# A helical minibinder against a PadR family regulator

The starting design is a 63-residue minibinder that lays two helices against a PadR family transcriptional regulator from the Terrabacteria group. All structures and binding effects described here are computed, not measured.

Target sequence: MIPSQMLKGTLENCILKVISKQETYGYEISQQLQEYGFTDIAEGTIYPLLLRLEKNGYITAEYRESALGPKRKYFSITPAGEKELETFIANWRELECAVNQVFHIGGKEDEH

Starting binder: SAKARRRRALQRKLRRVKRQLRRAQAKVARKGGRASRADRLEIARLKNQIDYVMYQLMDLEAQ

Predicted structure:
Amino acid sequence: MIPSQMLKGTLENCILKVISKQETYGYEISQQLQEYGFTDIAEGTIYPLLLRLEKNGYITAEYRESALGPKRKYFSITPAGEKELETFIANWRELECAVNQVFHIGGKEDEH
Amino acid sequence: SAKARRRRALQRKLRRVKRQLRRAQAKVARKGGRASRADRLEIARLKNQIDYVMYQLMDLEAQ
């Protein structure tokens, strides 16, 4: 179980990464995050992040007809979103390296 | 407040639709290959309803 404080600034990019693999919609994103191990993330957390990603231009939305009820809102990543992912993973690798050094986790060939 | 009452109503609807989805998924799981097209369409319908309720909540919170 990952505390919400540790998720700040990370979950949004995880959502963005899920969308980058294939266009998808909100409920499916929630399900995929659970399968990756985000088992305690409420819809009230995921959906505002989707709207923020859209507002910031990292994803676009398209409503598609559904014979099964309301139109479904599908998201696709934009070039700006792809660039954001590249920046995020570079920053994440720097953070991961620094934290692992503090806790002496992995990378022993480069540490005492 | 009216906003708070609407939020609670939407949250109750969300919980109800989630319960219906769990029941529909359990029905399909019990039937296996005997599950009908209607059974599977009900699951899809309920997933769409969850999305719809979530966007209604987002619209409400933006007010």

Binder helix 2 supplies most of the interface, running past the target's Tyr27, Arg72 and Tyr47 to Leu51. From helix 1, Lys18 forms a salt bridge with target Glu43, and Leu21 rests on target Tyr27. Each mutant is built on and compared with the reference, the best design so far, initially the starting design.

## Helix 2 and the surface around target Tyr27 and Arg72

N48A/D51Q changes binder Asn48, which hydrogen-bonds to target Arg72, and Asp51, which hydrogen-bonds to the target's Tyr27 backbone and to Tyr47. The mutant ranks far worse and has no reliable placement on the target. Alanine cannot make the Arg72 bond, and glutamine is neutral and longer than aspartate, so both polar anchors may be disrupted.

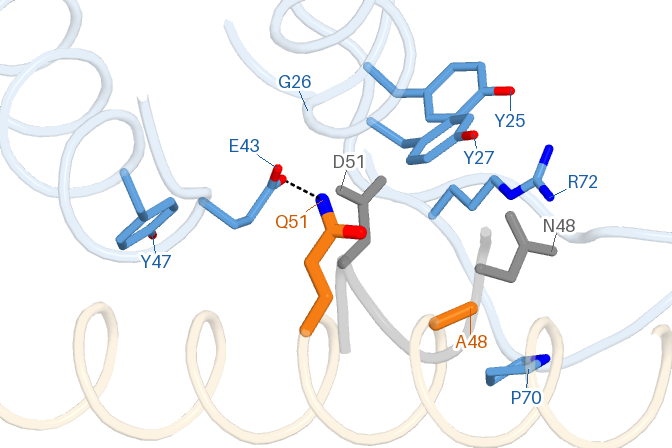
N48A/D51Q near target Tyr27, Tyr47 and Arg72, with old side chains gray, new ones orange and target residues blue. The close-ups each come from a single predicted structure, whose polar contacts are dashed; the description keeps to bonds found in a majority of the models.

N48Q/E61M lengthens the binder's partner for target Arg72 and replaces Glu61, which has no lasting target contact. It scores below the reference, and its binding mode is uncertain. Glutamine's extra carbon may misplace the amide, though Met61 could also contribute.

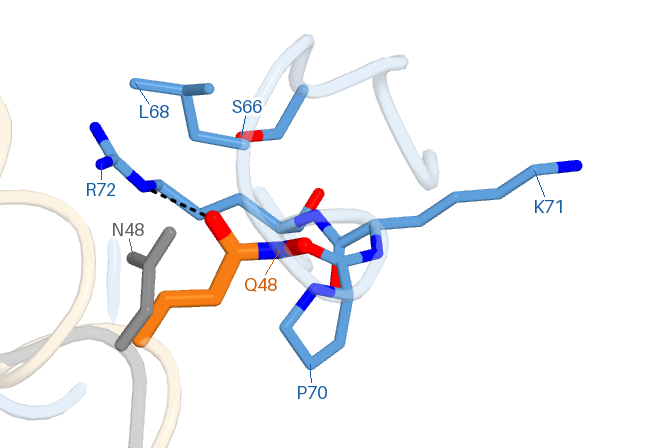
N48Q beside target Leu68, Pro70 and Arg72.

Q11K/A38E alters two binder residues that make no steady contact. The pair is predicted to be tolerated, with no clear gain, and is not kept. Neither new side chain engages the target, which probably explains the result, although contact with target Pro70 passes from binder Tyr52 to Asn48.

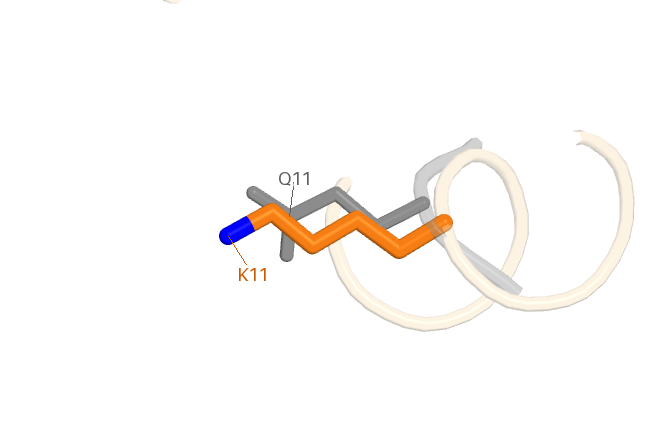
Q11K, with no target residue near enough to draw.

N48A/D51E again removes the amide bonded to target Arg72, while lengthening the acid that meets the Tyr27 backbone. It is computed to be strongly unfavorable, and no dependable pose emerges. Keeping a negative charge at position 51 is evidently not enough when Asn48 is also lost.

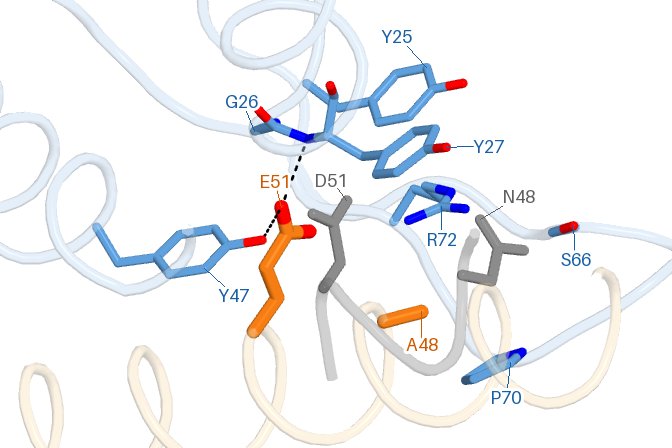
N48A/D51E with target Gly26, Tyr27, Tyr47 and Arg72.

In A44F/K47M, the original Ala44 grazes target Leu68 and Arg72, and Lys47 lies against target Tyr27. The calculation disfavors the mutant and leaves its contacts unresolved. Phenylalanine may crowd the target, or lysine's charge may matter as well as its packing.

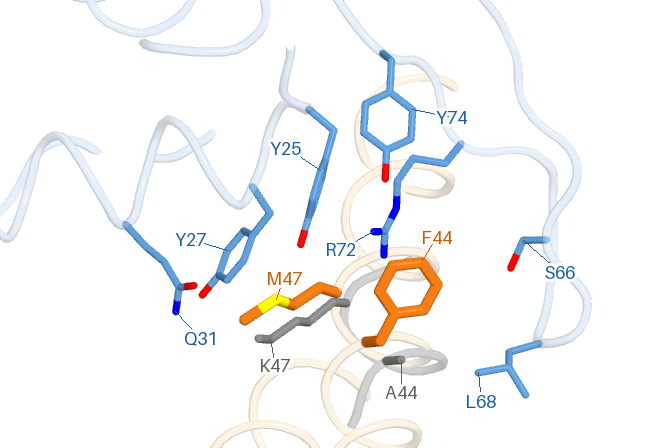
A44F/K47M near target Tyr27, Leu68 and Arg72.

## Packing around target Pro70, Tyr27 and Tyr47

Y52I/Y55L replaces two binder rings: Tyr52 sits on target Pro70, and Tyr55 on target Tyr47, Lys73 and Phe75. The mutant scores far below the reference, without a well-defined complex. The branched aliphatic side chains may fit poorly where flat, partly polar rings lie.

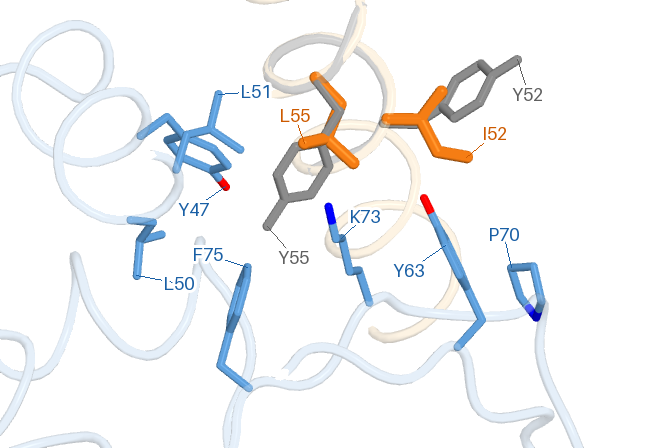
Y52I/Y55L among target Tyr47, Pro70, Lys73 and Phe75.

N48Y/I50V changes the binder's hydrogen-bond partner for target Arg72 along with Ile50, which leans on target Tyr27. It is predicted to be very damaging, and the binder cannot be placed with confidence. Tyrosine may be too bulky for the asparagine's site, while valine offers slightly less packing surface.

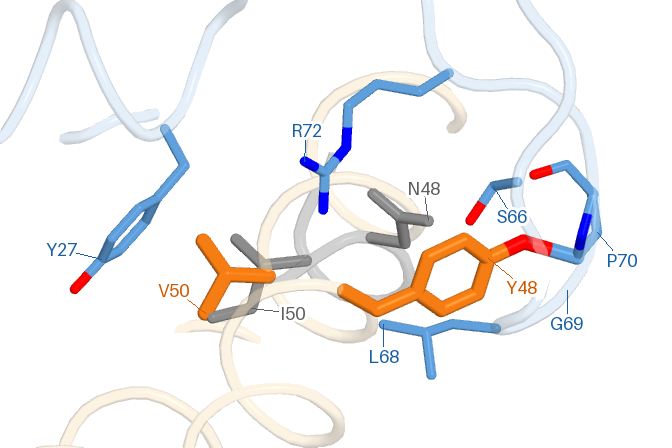
N48Y/I50V with target Tyr27, Pro70 and Arg72.

M54I/Y55L alters two binder residues that contact target Tyr47, with Met54 also reaching target Glu43. The mutant ranks worse and yields no trustworthy contacts. Isoleucine branches close to the backbone and may not follow the surface as flexible methionine does, but Leu55 could equally be responsible.

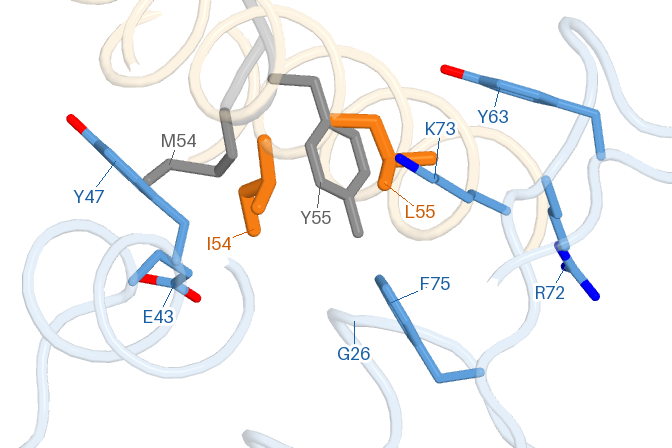
M54I/Y55L near target Glu43, Tyr47 and Phe75.

L41M/M54F changes Leu41, which just brushes target Leu68, and the methionine lying on target Glu43 and Tyr47. The pair is computed to be unfavorable, with the pose left in doubt. A rigid ring may also be a poor substitute for Met54, although neither replacement is tested alone.

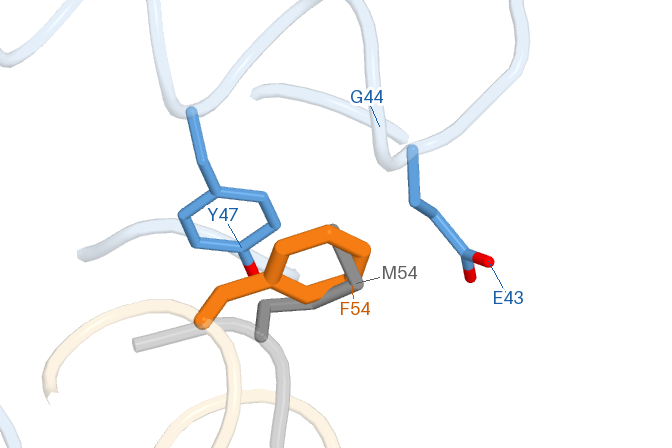
M54F beside target Glu43, Gly44 and Tyr47.

A44I/Y52K enlarges the alanine at the fringe of target Leu68 and Arg72 and removes the ring on target Pro70. It scores below the reference, and no convincing arrangement is found. Bulk at position 44 is again a possible cause, as is a new positive charge near the target's basic Arg72 and Lys73.

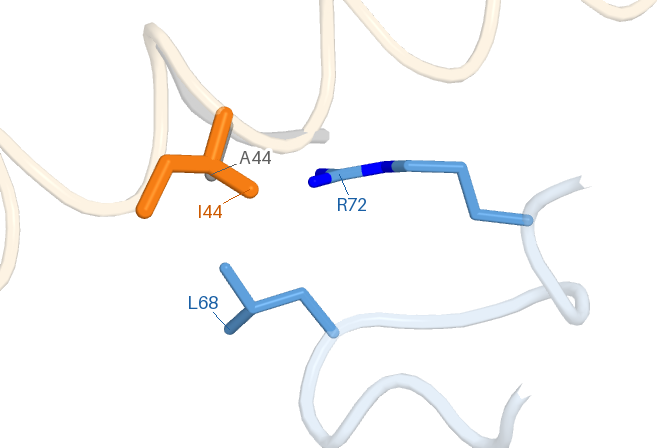
A44I next to target Leu68 and Arg72.

## Both helices around target Glu43 and Tyr63

K18R/Y55N changes the lysine paired with target Glu43 and the tyrosine resting on target Tyr47, Lys73 and Phe75. This mutant ranks far better and becomes the reference, so both mutations carry forward. Arg18 keeps the salt bridge, Asn55 settles against target Tyr63, and the binder shifts. Its Gln11 now hydrogen-bonds to target Tyr47, and its Leu14 and Ile50 reach target Glu43, while Asp51 and Met54 let go of Tyr47.

A small polar residue at position 55 may let the helices reseat and bring more of helix 1 into contact. Leucine there appears only in disfavored pairs, so smaller size may not suffice. The effect of Asn55 is not separated from that of Arg18.

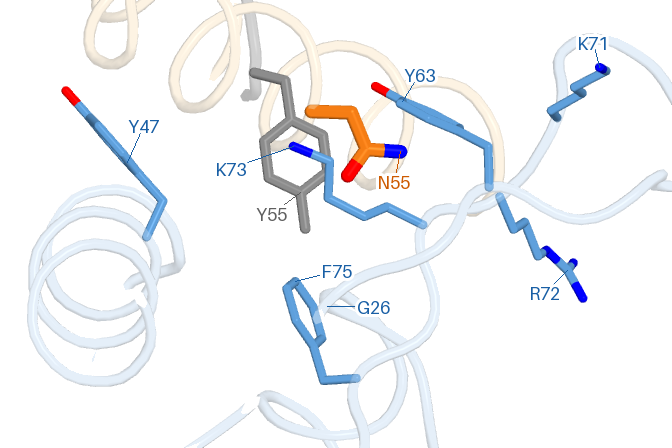
Y55N among target Tyr47, Tyr63, Lys73 and Phe75.

R18V/Q25K replaces the arginine bridging to target Glu43, together with Gln25, which has no stable contact. The mutant ranks about level with the reference and is not adopted. Val18 only skims Glu43, and Lys25 lightly touches target Tyr27 and Gln31. The salt bridge therefore seems dispensable, unless the added lysine compensates for it.

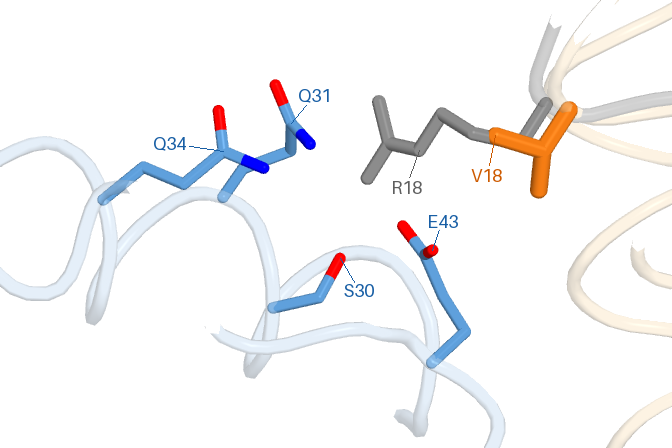
R18V near target Gln31, Gln34 and Glu43.

## Helix 2 between the target backbone and Leu51

D51M/L57P changes Asp51, now hydrogen-bonded to the backbone of target Gly26 and Tyr27, and Leu57, which lies on target Tyr47. The calculation strongly disfavors it and gives no credible pose. Methionine cannot reproduce the carboxylate's hydrogen bonds and proline tends to break helices, so either could explain the loss.

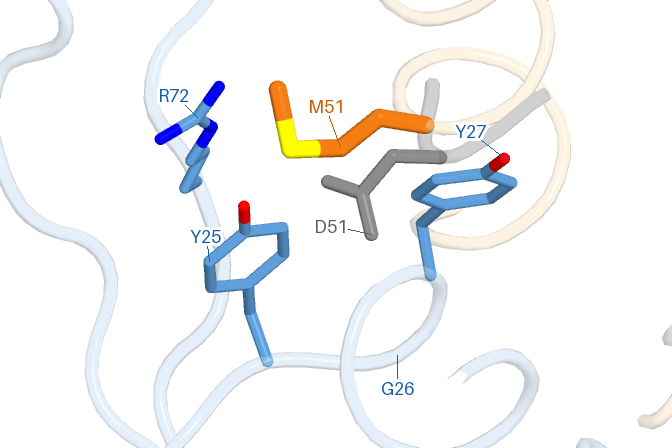
D51M laid onto the reference pose, near target Gly26, Tyr27 and Arg72.

V53I/N55D alters Val53, which has no persistent contact, and the asparagine against target Tyr63. It scores far below the reference. Ile53 stays out of contact, whereas Asp55 keeps Tyr63, touches target Lys73 and hydrogen-bonds to its backbone and to target Tyr47. Elsewhere, binder Gln11 loses its bond to Tyr47, Asp51 loses its bond to target Gly26, and Met54 trades target Ile46 for Tyr47. The new bonds may not repay those losses and the cost of partly burying a charge.

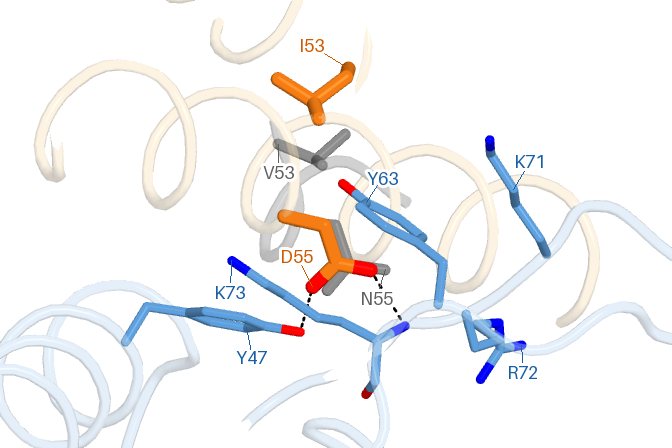
V53I/N55D with target Tyr47, Tyr63 and Lys73.

D51W/E61W puts tryptophan in place of the aspartate bonded to the target backbone and of Glu61, which now touches target Leu51. The mutant is predicted to be severely damaging, and its position on the target is unclear. A large indole probably cannot take over the close polar fit of Asp51, though Trp61 may add to the penalty.

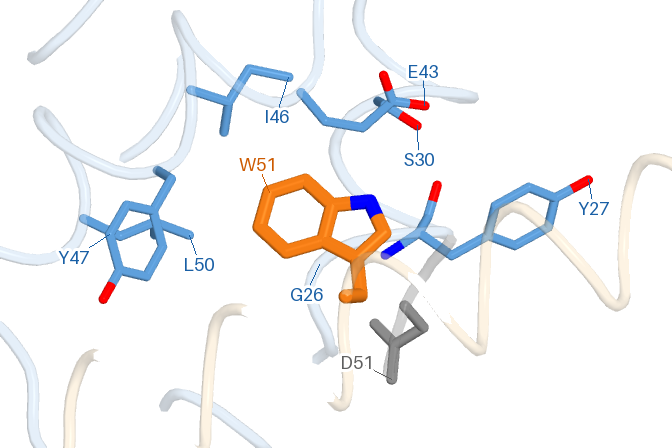
D51W amid target Gly26, Tyr27, Ile46 and Tyr47.

## The flank at target Tyr47 and Leu51

Q11E/E61M changes the glutamine hydrogen-bonded to target Tyr47 and the glutamate against target Leu51. It is computed to be favorable, and both mutations enter the reference. Glu11 keeps the hydrogen bond and adds packing against Tyr47, while Met61 retains the Leu51 contact. A carboxylate is a good acceptor for a tyrosine hydroxyl, and methionine suits a nonpolar leucine, so either mutation may supply the gain. Met61 also occurs in the disfavored N48Q/E61M, but with a different partner and before the shift in pose.

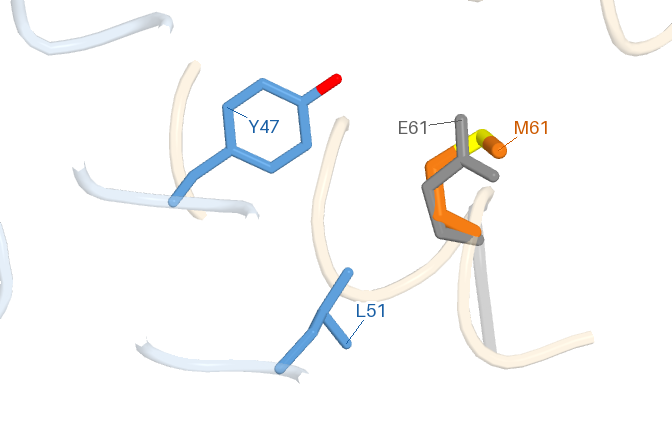
E61M beside target Tyr47 and Leu51.

R7Q/I50V replaces Arg7, in glancing contact with target Tyr47, and trims Ile50, which rests on target Tyr27 and Glu43. The predicted effect is about neutral, and the reference stays. Val50 keeps both contacts, suggesting that valine is large enough here. Gln7 hydrogen-bonds to Tyr47 and binder Arg18 picks up target Ala42, perhaps offset by Glu11 losing its packing on Tyr47.

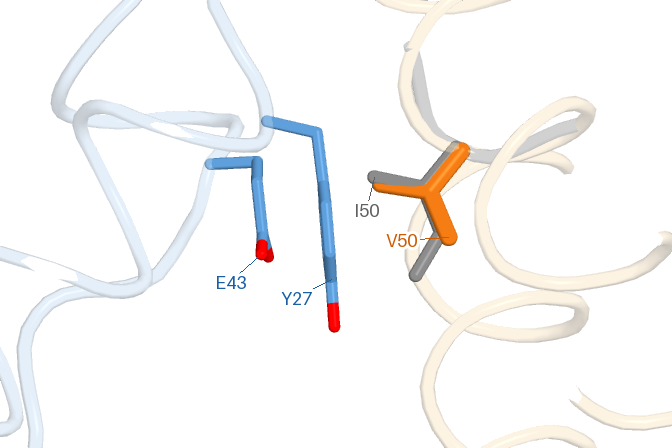
I50V with target Tyr27 and Glu43.

## The whole interface

The best design carries Q11E/K18R/Y55N/E61M. It ranks far better than the start, and its interface is predicted with confidence.

Final binder: SAKARRRRALERKLRRVRRQLRRAQAKVARKGGRASRADRLEIARLKNQIDYVMNQLMDLMAQ

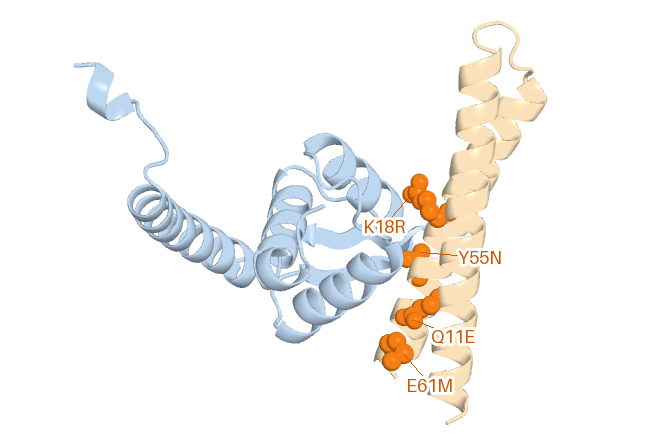
The final complex, with the target pale blue, the binder pale orange and side chains that differ from the start as orange spheres.

The predictions favor short polar side chains in the middle of binder helix 2: Asp51 for the target's Gly26 and Tyr27 backbone, Asn48 for Arg72, and neutral Asn55 against Tyr63. Binder Asp59 adds a hydrogen bond to Tyr63 and a salt bridge to target Lys73.

Around these, the favored packing is largely aliphatic. Isoleucine or valine at binder position 50 covers target Tyr27 and Glu43, and flexible Met54 lies on target Gly26, Glu43 and Ile46. Binder Leu57, Met58 and Met61 cover the patch around target Tyr47 and Leu51. Helix 1 contributes Glu11 as an acceptor for Tyr47 and packing from Leu14 and Leu21, while its salt bridge at position 18 appears optional.

The calculation disfavors mutants that replace binder Asn48, Asp51, Tyr52 or Met54, enlarge Ala44, put leucine or aspartate at 55, or put proline at 57. Because every mutation is tested in a pair, these single-position preferences remain inferences.